Side-chain swaps in a minibinder against a bacterial N-acetyltransferase domain-containing protein

The target was an N-acetyltransferase domain-containing protein from bacteria.

Target sequence: MLIRRARLNDIDAVASLWLEMMLEHESRDRRFEMDAQSSGEYSRQLEEMMSNSEIAVFVAEQADEILGYILVMVLMNPPYFRVKRYGFVAELSVARTHRRTGAGGELWARAVRWFKRKEIEVVQLNVSPENTAGMAFWNSVGFEDFLVIKWHHLNEGQQK

Starting design, a 78-residue minibinder: MSREEQLEELAKELRELFRKYGLEDLEHLVKAFFVSDGSFFLLFQSPSGATFFIISRDIEDIKEKIDKFLEKLSKRLK

Co-folded model of the target and the binder:
């Protein structure tokens, strides 16, 4: 298995993995259903992101097949923070048929090297507590809980 | 007009687009909206943690992409 930076000819394979991941999110929350048109739009946006120096996409390749990807970026804290820049993991997807092969860990390790080259000391991500596999994976590679977002709908009673 | 000034104008249009599609109650799901390396960047995150992003170097292009995204979202929520 080869871990490398994504190329333009990988875009369709990455978009397919993106769609697979989003369909799994849809099974948990039907309000955010995706379709094939969404995959094409994602492909176009991915091309733009790959030209941005503060964004990186790495792929896991085996036997000329893209088995997974990680999308990472450098974001800015508000200007009054001592630490101005931080890393963010936007997406990690491994093909369902190749999960539990270590590909996710290898993709993350490659992203760590990129973050270190960018002089990033802190990396953040968001993961739903309902995504138990994702929670377990990120804990296993050293992430800790930092904040919990809680929300409450005040408008539930407006139908009086 | 600087990228930051363009971003401020785009933010006003973003609020109008949420209103146009009846999605004002989802504005809080915008995780980040900024300029990075000359690109406008919108990061939208569902309550389940799915991340959606929209990026473009061109302000008219990103307006169109956001419009299409919100239109599509509005059809799914109805």
């Amino acid at each position: 298995m080869l871990i490398r930076r994504a190329r333009l000819n990988d875009i369709d394979a990455v978009a397919s993995l993106w769609l697979e991941m989003m369909l799994e999110h849809e099974s948990r929350d039907r309000r955010f259903e995706m379709d094939a048109q969404s995959s094409g739009e994602y492909s176009r946006q991915l091309e733009e992101m790959m030209s941005n120096s503060e964004i990186a996409v790495f792929v896991a390749e085996q036997a000329d097949e893209i088995l997974g990807y990680i999308l990472v970026m450098v974001l800015m804290n508000p200007p009054y923070f001592r630490v101005k820049r931080y890393g963010f993991v936007a997406e990690l997807s491994v093909a369902r048929t190749h999960r539990r092969t270590g590909a996710g860990g290898e993709l993350w390790a490659r992203a760590v090297r990129w973050f270190k080259r960018k002089e990033i000391e802190v990396v953040q991500l968001n993961v739903s507590p309902e995504n138990t596999a994702g929670m377990a994976f990120w804990n296993s590679v050293g992430f800790e809980d930092f904040l919990v977002i809680k929300w409450h709908h005040l408008n539930e009673g407006q139908q009086k | 007009m600087s990228r930051e000034e363009q971003l401020e104008e785009l933010a006003k249009e973003l609020r109008e687009l949420f209103r146009k599609y009846g999605l004002e109650d989802l504005e809080h799901l915008v995780k980040a909206f900024f300029v990075s390396d000359g690109s406008f960047f919108l990061l939208f995150q569902s309550p389940s943690g799915a991340t959606f992003f929209i990026i473009s170097r061109d302000i008219e292009d990103i307006k169109e992409k956001i419009d299409k995204f919100l239109e599509k979202l509005s059809k799914r929520l109805k």

All structures and outcomes below were computed, and none was confirmed by experiment.

The first step made the swaps D37->E/I54->V in the binder. D37, in a loop, lay against target N52 and hydrogen-bonded to S53, while the backbone of I54, in the third strand, bonded to target Q45. With both swaps, the binder was predicted to bind about equally well, so the starting design remained the baseline. The new residues only grazed target N52 and Q45. Contacts gained elsewhere, including a salt bridge from binder K65 to target E41, may have compensated.

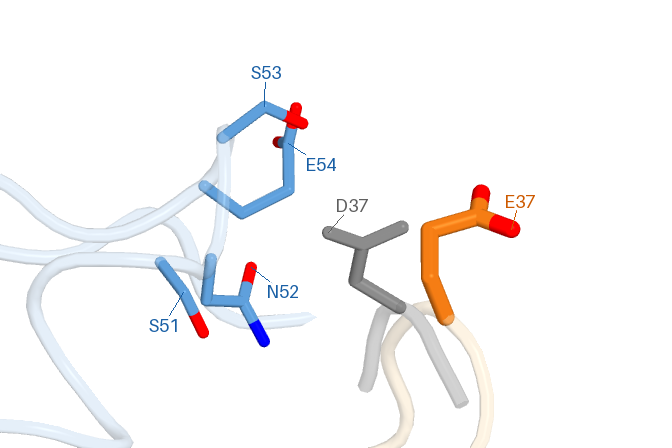
D37->E near target N52 and S53, with the old side chain in gray, the new one in orange and target residues in blue. These views use one predicted model apiece and draw its polar contacts as dashes; the discussion ignores those that don't recur across predictions.

The second step was G49->Q/R76->F. G49, in the third strand, had no steady contact with the target. R76, in the third helix, rested on target E33 and hydrogen-bonded to its backbone and to S38. The pair was expected to weaken binding and was discarded. The variant could not be placed on the target with confidence. Phenylalanine cannot supply arginine's side-chain hydrogen bonds, and glutamine needs far more room than glycine, so either swap could have been responsible.

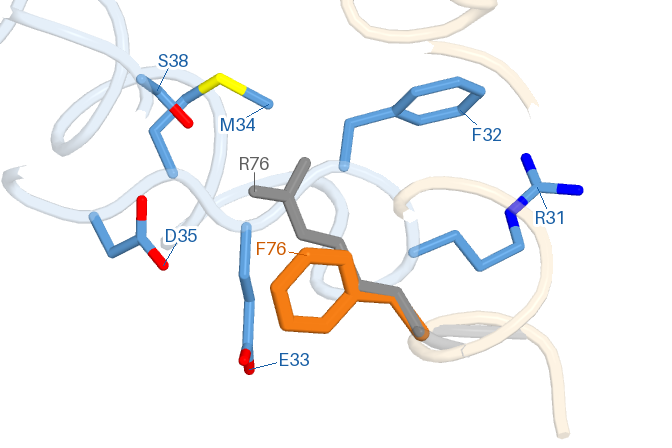
R76->F near target E33 and S38, with the variant overlaid on the baseline pose.

Next came S56->H, at a third-strand position that only brushed target E48. For this binder, the swap was predicted to be neutral, and it was not kept. Histidine touched E48 just as lightly, suggesting that this position lay at the margin of the interface. Some contacts rearranged elsewhere, with binder F33 replacing F34 against target L75.

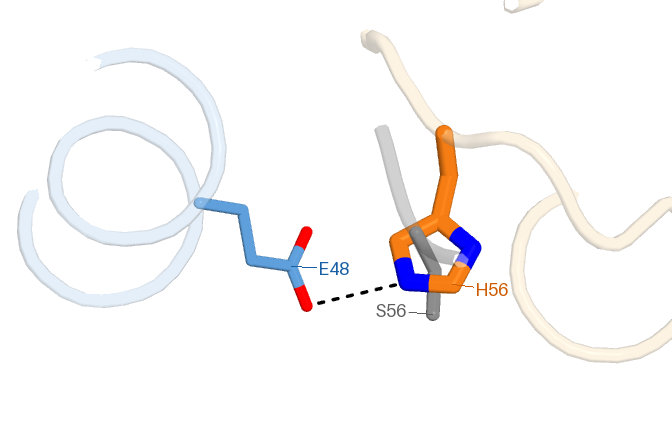
S56->H beside target E48.

The fourth step, D37->N/F41->L, altered the loop residue at target N52 and S53 and a second-strand phenylalanine that sat against target M49, I55 and M73. The variant was predicted to keep roughly the affinity of the baseline, which stayed in place. N37 still touched N52 and bonded to S53, so that bond evidently needed no charge. L41 made only slight contact with I55, which suggested that the ring's hydrophobic packing was dispensable in this setting.

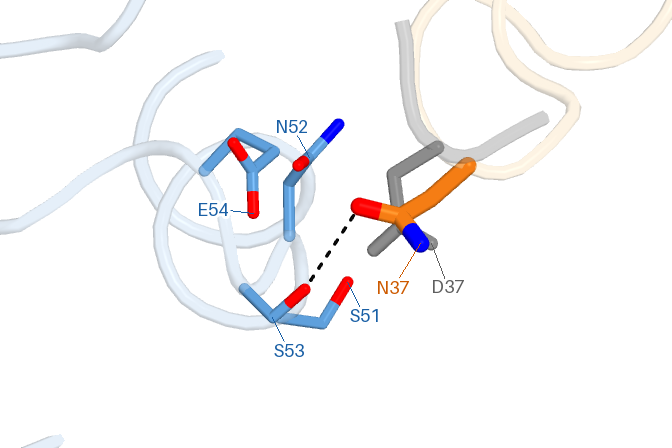
D37->N near target N52 and S53.

In the fifth step, S48->A/A50->R, the loop residue S48 had been in faint contact with target H25 and S128, and A50, in the third strand, had nestled against target M22 and H25. Modelled binding was essentially unaltered, and neither swap was retained. A48 remained peripheral, while R50 kept both of alanine's partners. Arginine's long aliphatic stem can probably serve as a packing surface when its charged tip has somewhere to go.

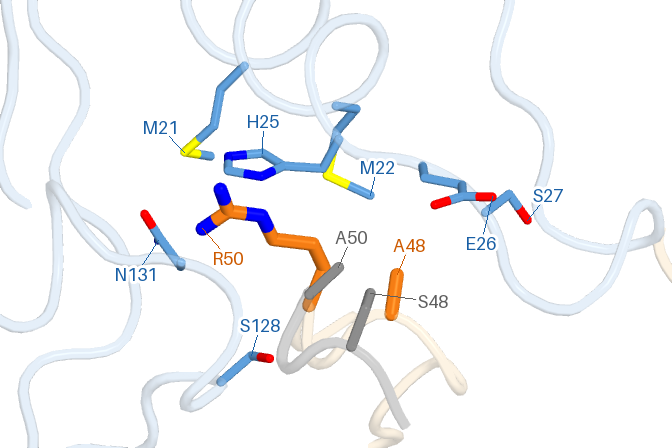
S48->A/A50->R near target M22, H25 and S128.

The sixth step was L43->F/K72->E. L43, in the second strand, leaned on target F88, and K72, in the third helix, formed a salt bridge with target D35 and a hydrogen bond with S38. The variant was classed as neutral in predicted affinity and set aside. F43 still met F88, whereas E72 lost steady contact with the target. Since the charge reversal was tolerated, that salt bridge probably contributed little, as is common for exposed ion pairs.

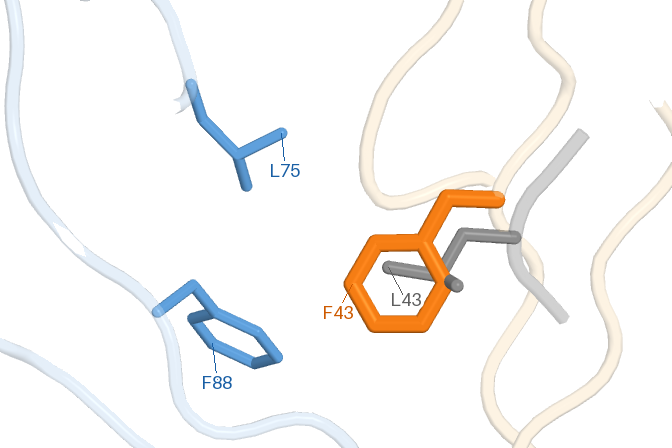
L43->F near target L75 and F88.

The seventh step, P47->W/S48->Y, put two aromatic residues in the loop between the second and third strands. P47 had rested against target F32 and W151, and S48 had skimmed H25 and S128. With these swaps the binder was predicted to bind about as well as before, so the baseline stood. W47 kept W151, lost F32 and gained a backbone bond to target S128, while Y48 lay against target H25 and E130. The loop apparently had room for bulk but drew no net benefit from it.

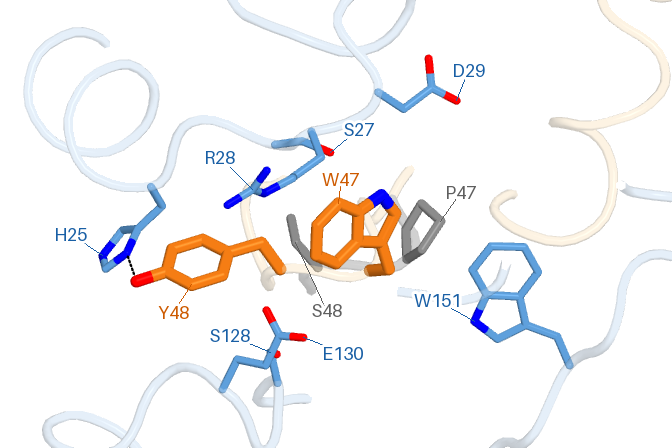
P47->W/S48->Y near target H25, S128, E130 and W151.

The eighth step was S36->N/R57->E. S36, in the first strand, bonded through its backbone to target N52, and the loop residue R57 just reached target E48. The pair was expected to leave binding much as it was and was not adopted. N36 preserved the backbone bond and added contact with target E54. E57 had no steady partner, but arginine had offered little to lose.

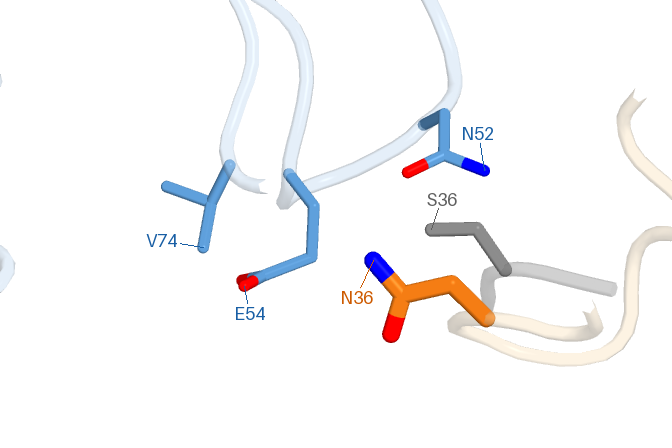
S36->N near target N52 and E54.

The ninth step, L29->G/I54->V, changed a second-helix leucine that grazed target F32 and the isoleucine whose backbone bonded to target Q45. For this binder the combination was computed to be neutral, and it went no further. G29 had no lasting contact, and V54 again touched Q45 only lightly. Binder L26 now met F32, perhaps covering for the missing leucine.

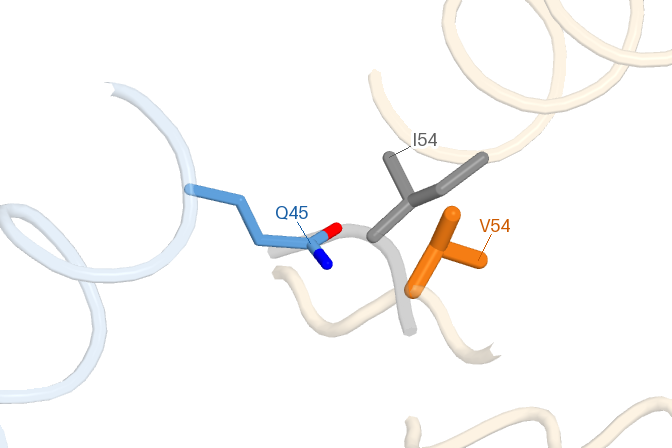
I54->V beside target Q45.

In the tenth step, S39->G/R57->G removed two side chains at the edge of the interface. S39, in the second strand, had brushed target E48 and N52, and R57 had brushed E48. The variant was predicted to hold about the same affinity, leaving the baseline unchanged. Neither glycine engaged the target. Gains and losses elsewhere, among them a new backbone bond from binder T51 to target W18, may have balanced out.

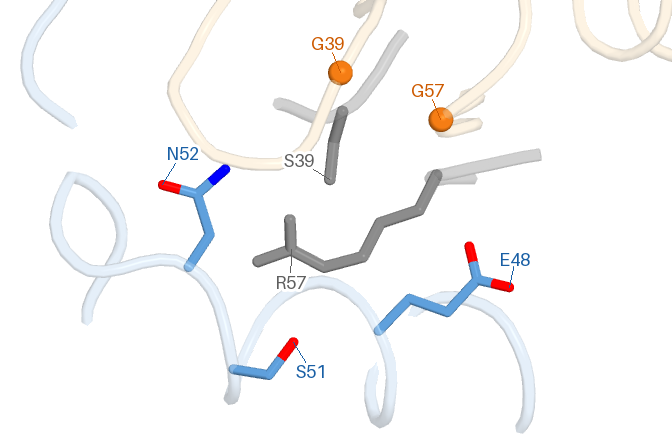
S39->G/R57->G near target E48, S51 and N52.

The eleventh step, G49->A/F52->R, fell within the third strand. G49 had no steady partner, while F52 lay against target F32 and M34. The prediction showed no appreciable change in binding, and both swaps were dropped. A49 reached target N126 and V127. R52 kept M34 but lost F32, and binder A50 and F53 each lost a contact. The added methyl group may have offset these losses, or the ring may simply have mattered little.

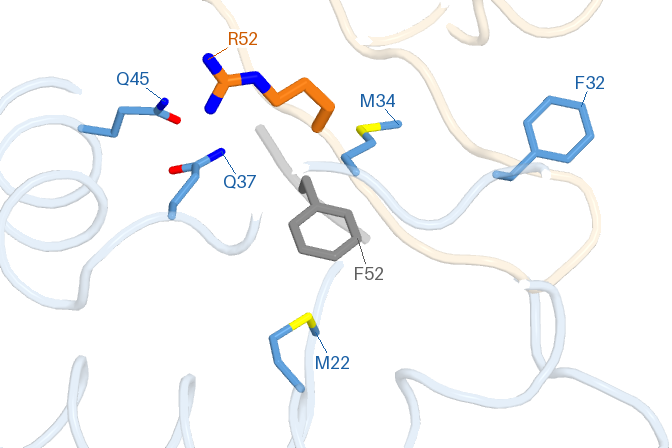
F52->R near target F32 and M34.

The twelfth step, S36->V, returned to the serine whose backbone bonded to target N52. It was classed as neutral for predicted affinity and was not kept. Valine retained the bond and lay against target N52 and E54, while binder H28 lost target W151. Serine, asparagine and valine all supported the bond, as would be expected of an interaction made by the main chain.

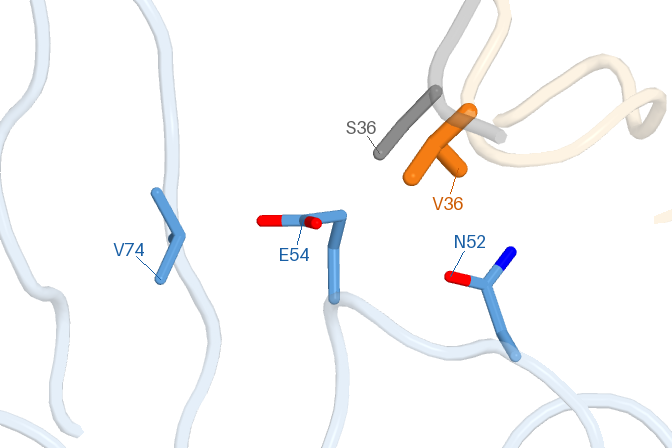
S36->V near target N52 and E54.

The thirteenth step was F41->K/I54->V. F41 had been seated against target M49, I55 and M73, and the backbone of I54 had bonded to target Q45. With these swaps the binder was predicted to bind worse, and they were rejected. No reliable bound arrangement emerged. V54 had been tolerated in two other pairs, so suspicion fell on lysine, whose charge would be costly to bury among hydrophobic residues, although it was never tested alone.

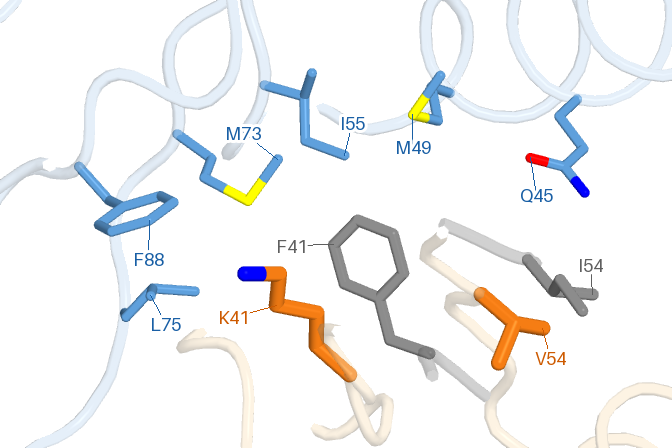
F41->K/I54->V near target Q45, M49, I55 and M73.

The fourteenth step was Q45->P/G49->A. Binder Q45, in the second strand, touched and hydrogen-bonded to target N126, whereas G49 had no steady contact. The pair was expected to weaken binding and was abandoned. Here too the binder's position on the target was uncertain. A49 had been tolerated earlier, making proline the likelier cause, though the pair could not establish this. Proline lacks both glutamine's side-chain amide and the backbone NH used in strand pairing.

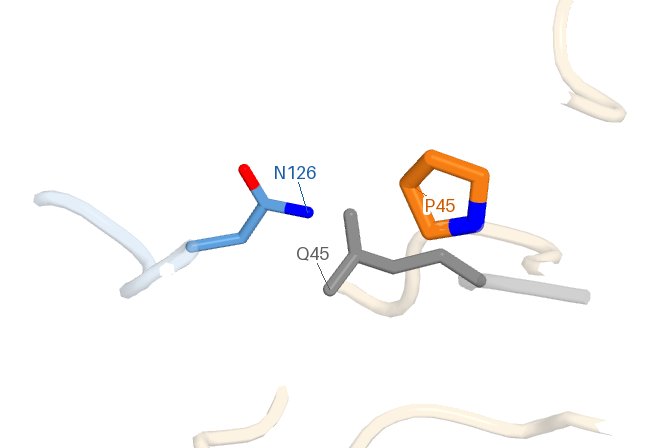
Binder Q45->P beside target N126.

The fifteenth step, S48->D, placed an acid at the loop position that had only skimmed target H25 and S128. For this binder the swap was predicted to help binding, and the variant became the baseline. D48 formed a salt bridge with target R28, hydrogen-bonded to its backbone and to S27, and nestled against both residues. Elsewhere, binder L23 and L26 gained target R31 and F32, while S36 and D37 each lost a hydrogen bond. Alanine and tyrosine at position 48, each in a pair, had brought no predicted gain, so the likely advantage was a short carboxylate that could accept hydrogen bonds while pairing with the arginine.

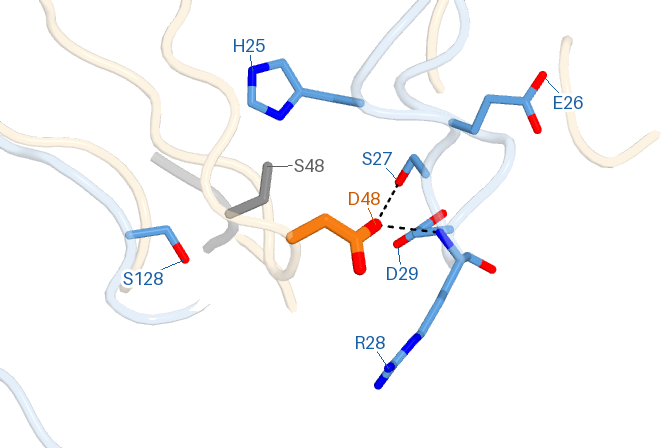
S48->D near target S27 and R28.

The sixteenth step added D25->H/F41->Y to the design carrying D48. D25, in the second helix, formed a salt bridge with target R31, and F41 in this baseline lay against target M73, L75 and F88. The variant was predicted to gain a great deal of affinity, and both swaps were carried forward. Binder H25 had no steady contact, while Y41 touched target I55 and hydrogen-bonded to N52. The whole binder shifted. Its K31 now met target F88 and bonded to Q124, and its A32 reached target L75, while L23 and L26 left target R31 and H28 left W151. Tyrosine plausibly suited the border between hydrophobic and polar surface, and losing the salt bridge may have freed the binder to settle differently. The two contributions could not be separated.

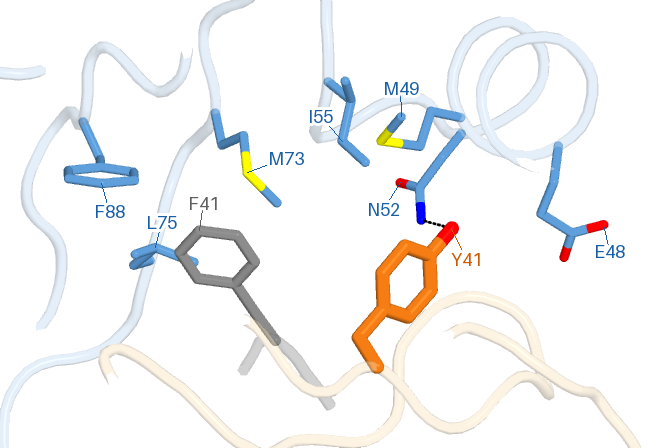
F41->Y near target N52, I55, M73, L75 and F88.

The seventeenth step made G49->A alone, at a glycine that now lightly touched target H25 and N126. Modelled binding was about unaltered, and glycine was retained. Alanine again reached target N126 and V127, but binder F53 lost target Y42, and D48 came close to the like charge of target E130. These changes may have cancelled any benefit from the methyl group.

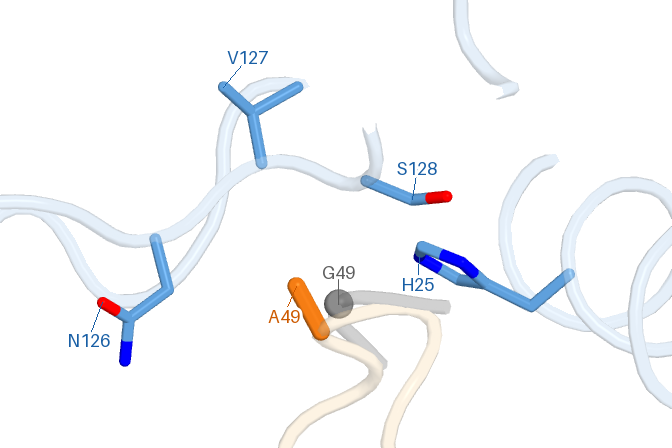
G49->A near target N126 and V127.

The eighteenth step was E13->D/D37->E. E13, in the first helix, had no steady contact with the target, and D37 by now only grazed target S51 and N52. The variant was classed as having higher predicted affinity and became the baseline. D13 stayed out of contact, while E37 lay against target N52 and S53 and bonded to both the side chain and backbone of S53. Binder K31 also gained a bond to target Y86. Glutamate's extra methylene may have restored reach in the shifted pose, which would fit the lack of gain from E37 in the first step. An indirect effect of D13 could not be excluded.

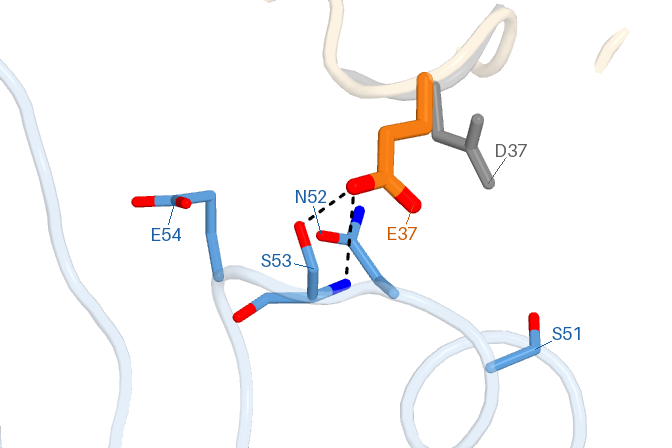
D37->E near target S51, N52 and S53.

This last baseline was the best design overall. It carried E13->D/D25->H/D37->E/F41->Y/S48->D, had a confidently modelled interface, and was predicted to bind far better than the starting design.

Final sequence: MSREEQLEELAKDLRELFRKYGLEHLEHLVKAFFVSEGSFYLLFQSPDGATFFIISRDIEDIKEKIDKFLEKLSKRLK

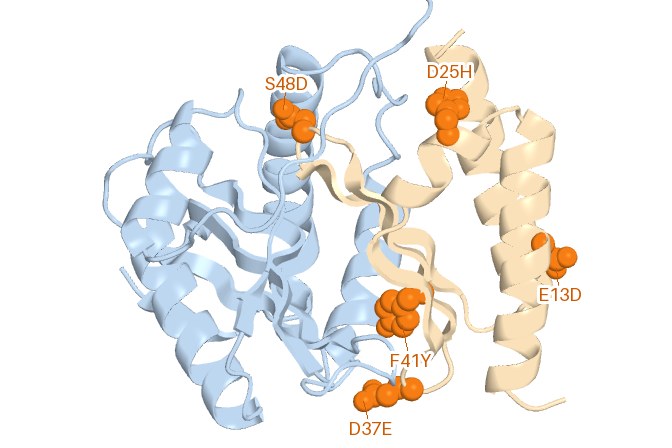
The final complex, with the target in pale blue, the binder in pale orange and the side chains that differ from the start as orange spheres.

Taken together, the predictions favored a hydrophobic center with well-placed polar groups around it. In the final model, binder F53 lay against target Y42, M49 and L71, binder I55 against M49, and binder L43 against M73 and F88. Binder L26, L29, F44, P47 and L73 gathered around target F32, and A32 and F34 covered target L75. Many of these positions were never varied, so their importance was inferred from contacts alone.

Around this center, the clearest preference was for aspartate at binder position 48, facing target R28. The favored design also had tyrosine at 41, bonding to target N52, and glutamate at 37, reaching target S53, though each arrived with a second swap, at 25 and 13 respectively. It kept binder K31 against target Y86, F88 and Q124, and binder Q45 against target N126. Binder positions 36, 39, 56 and 57 tolerated the swaps tried without predicted gain. The predictions disfavored the pairs that put lysine at 41, proline at 45, or glutamine at 49 with phenylalanine at 76, which suggested avoiding buried charge, interrupted strands and, more tentatively, bulk at 49 or loss of the arginine at 76.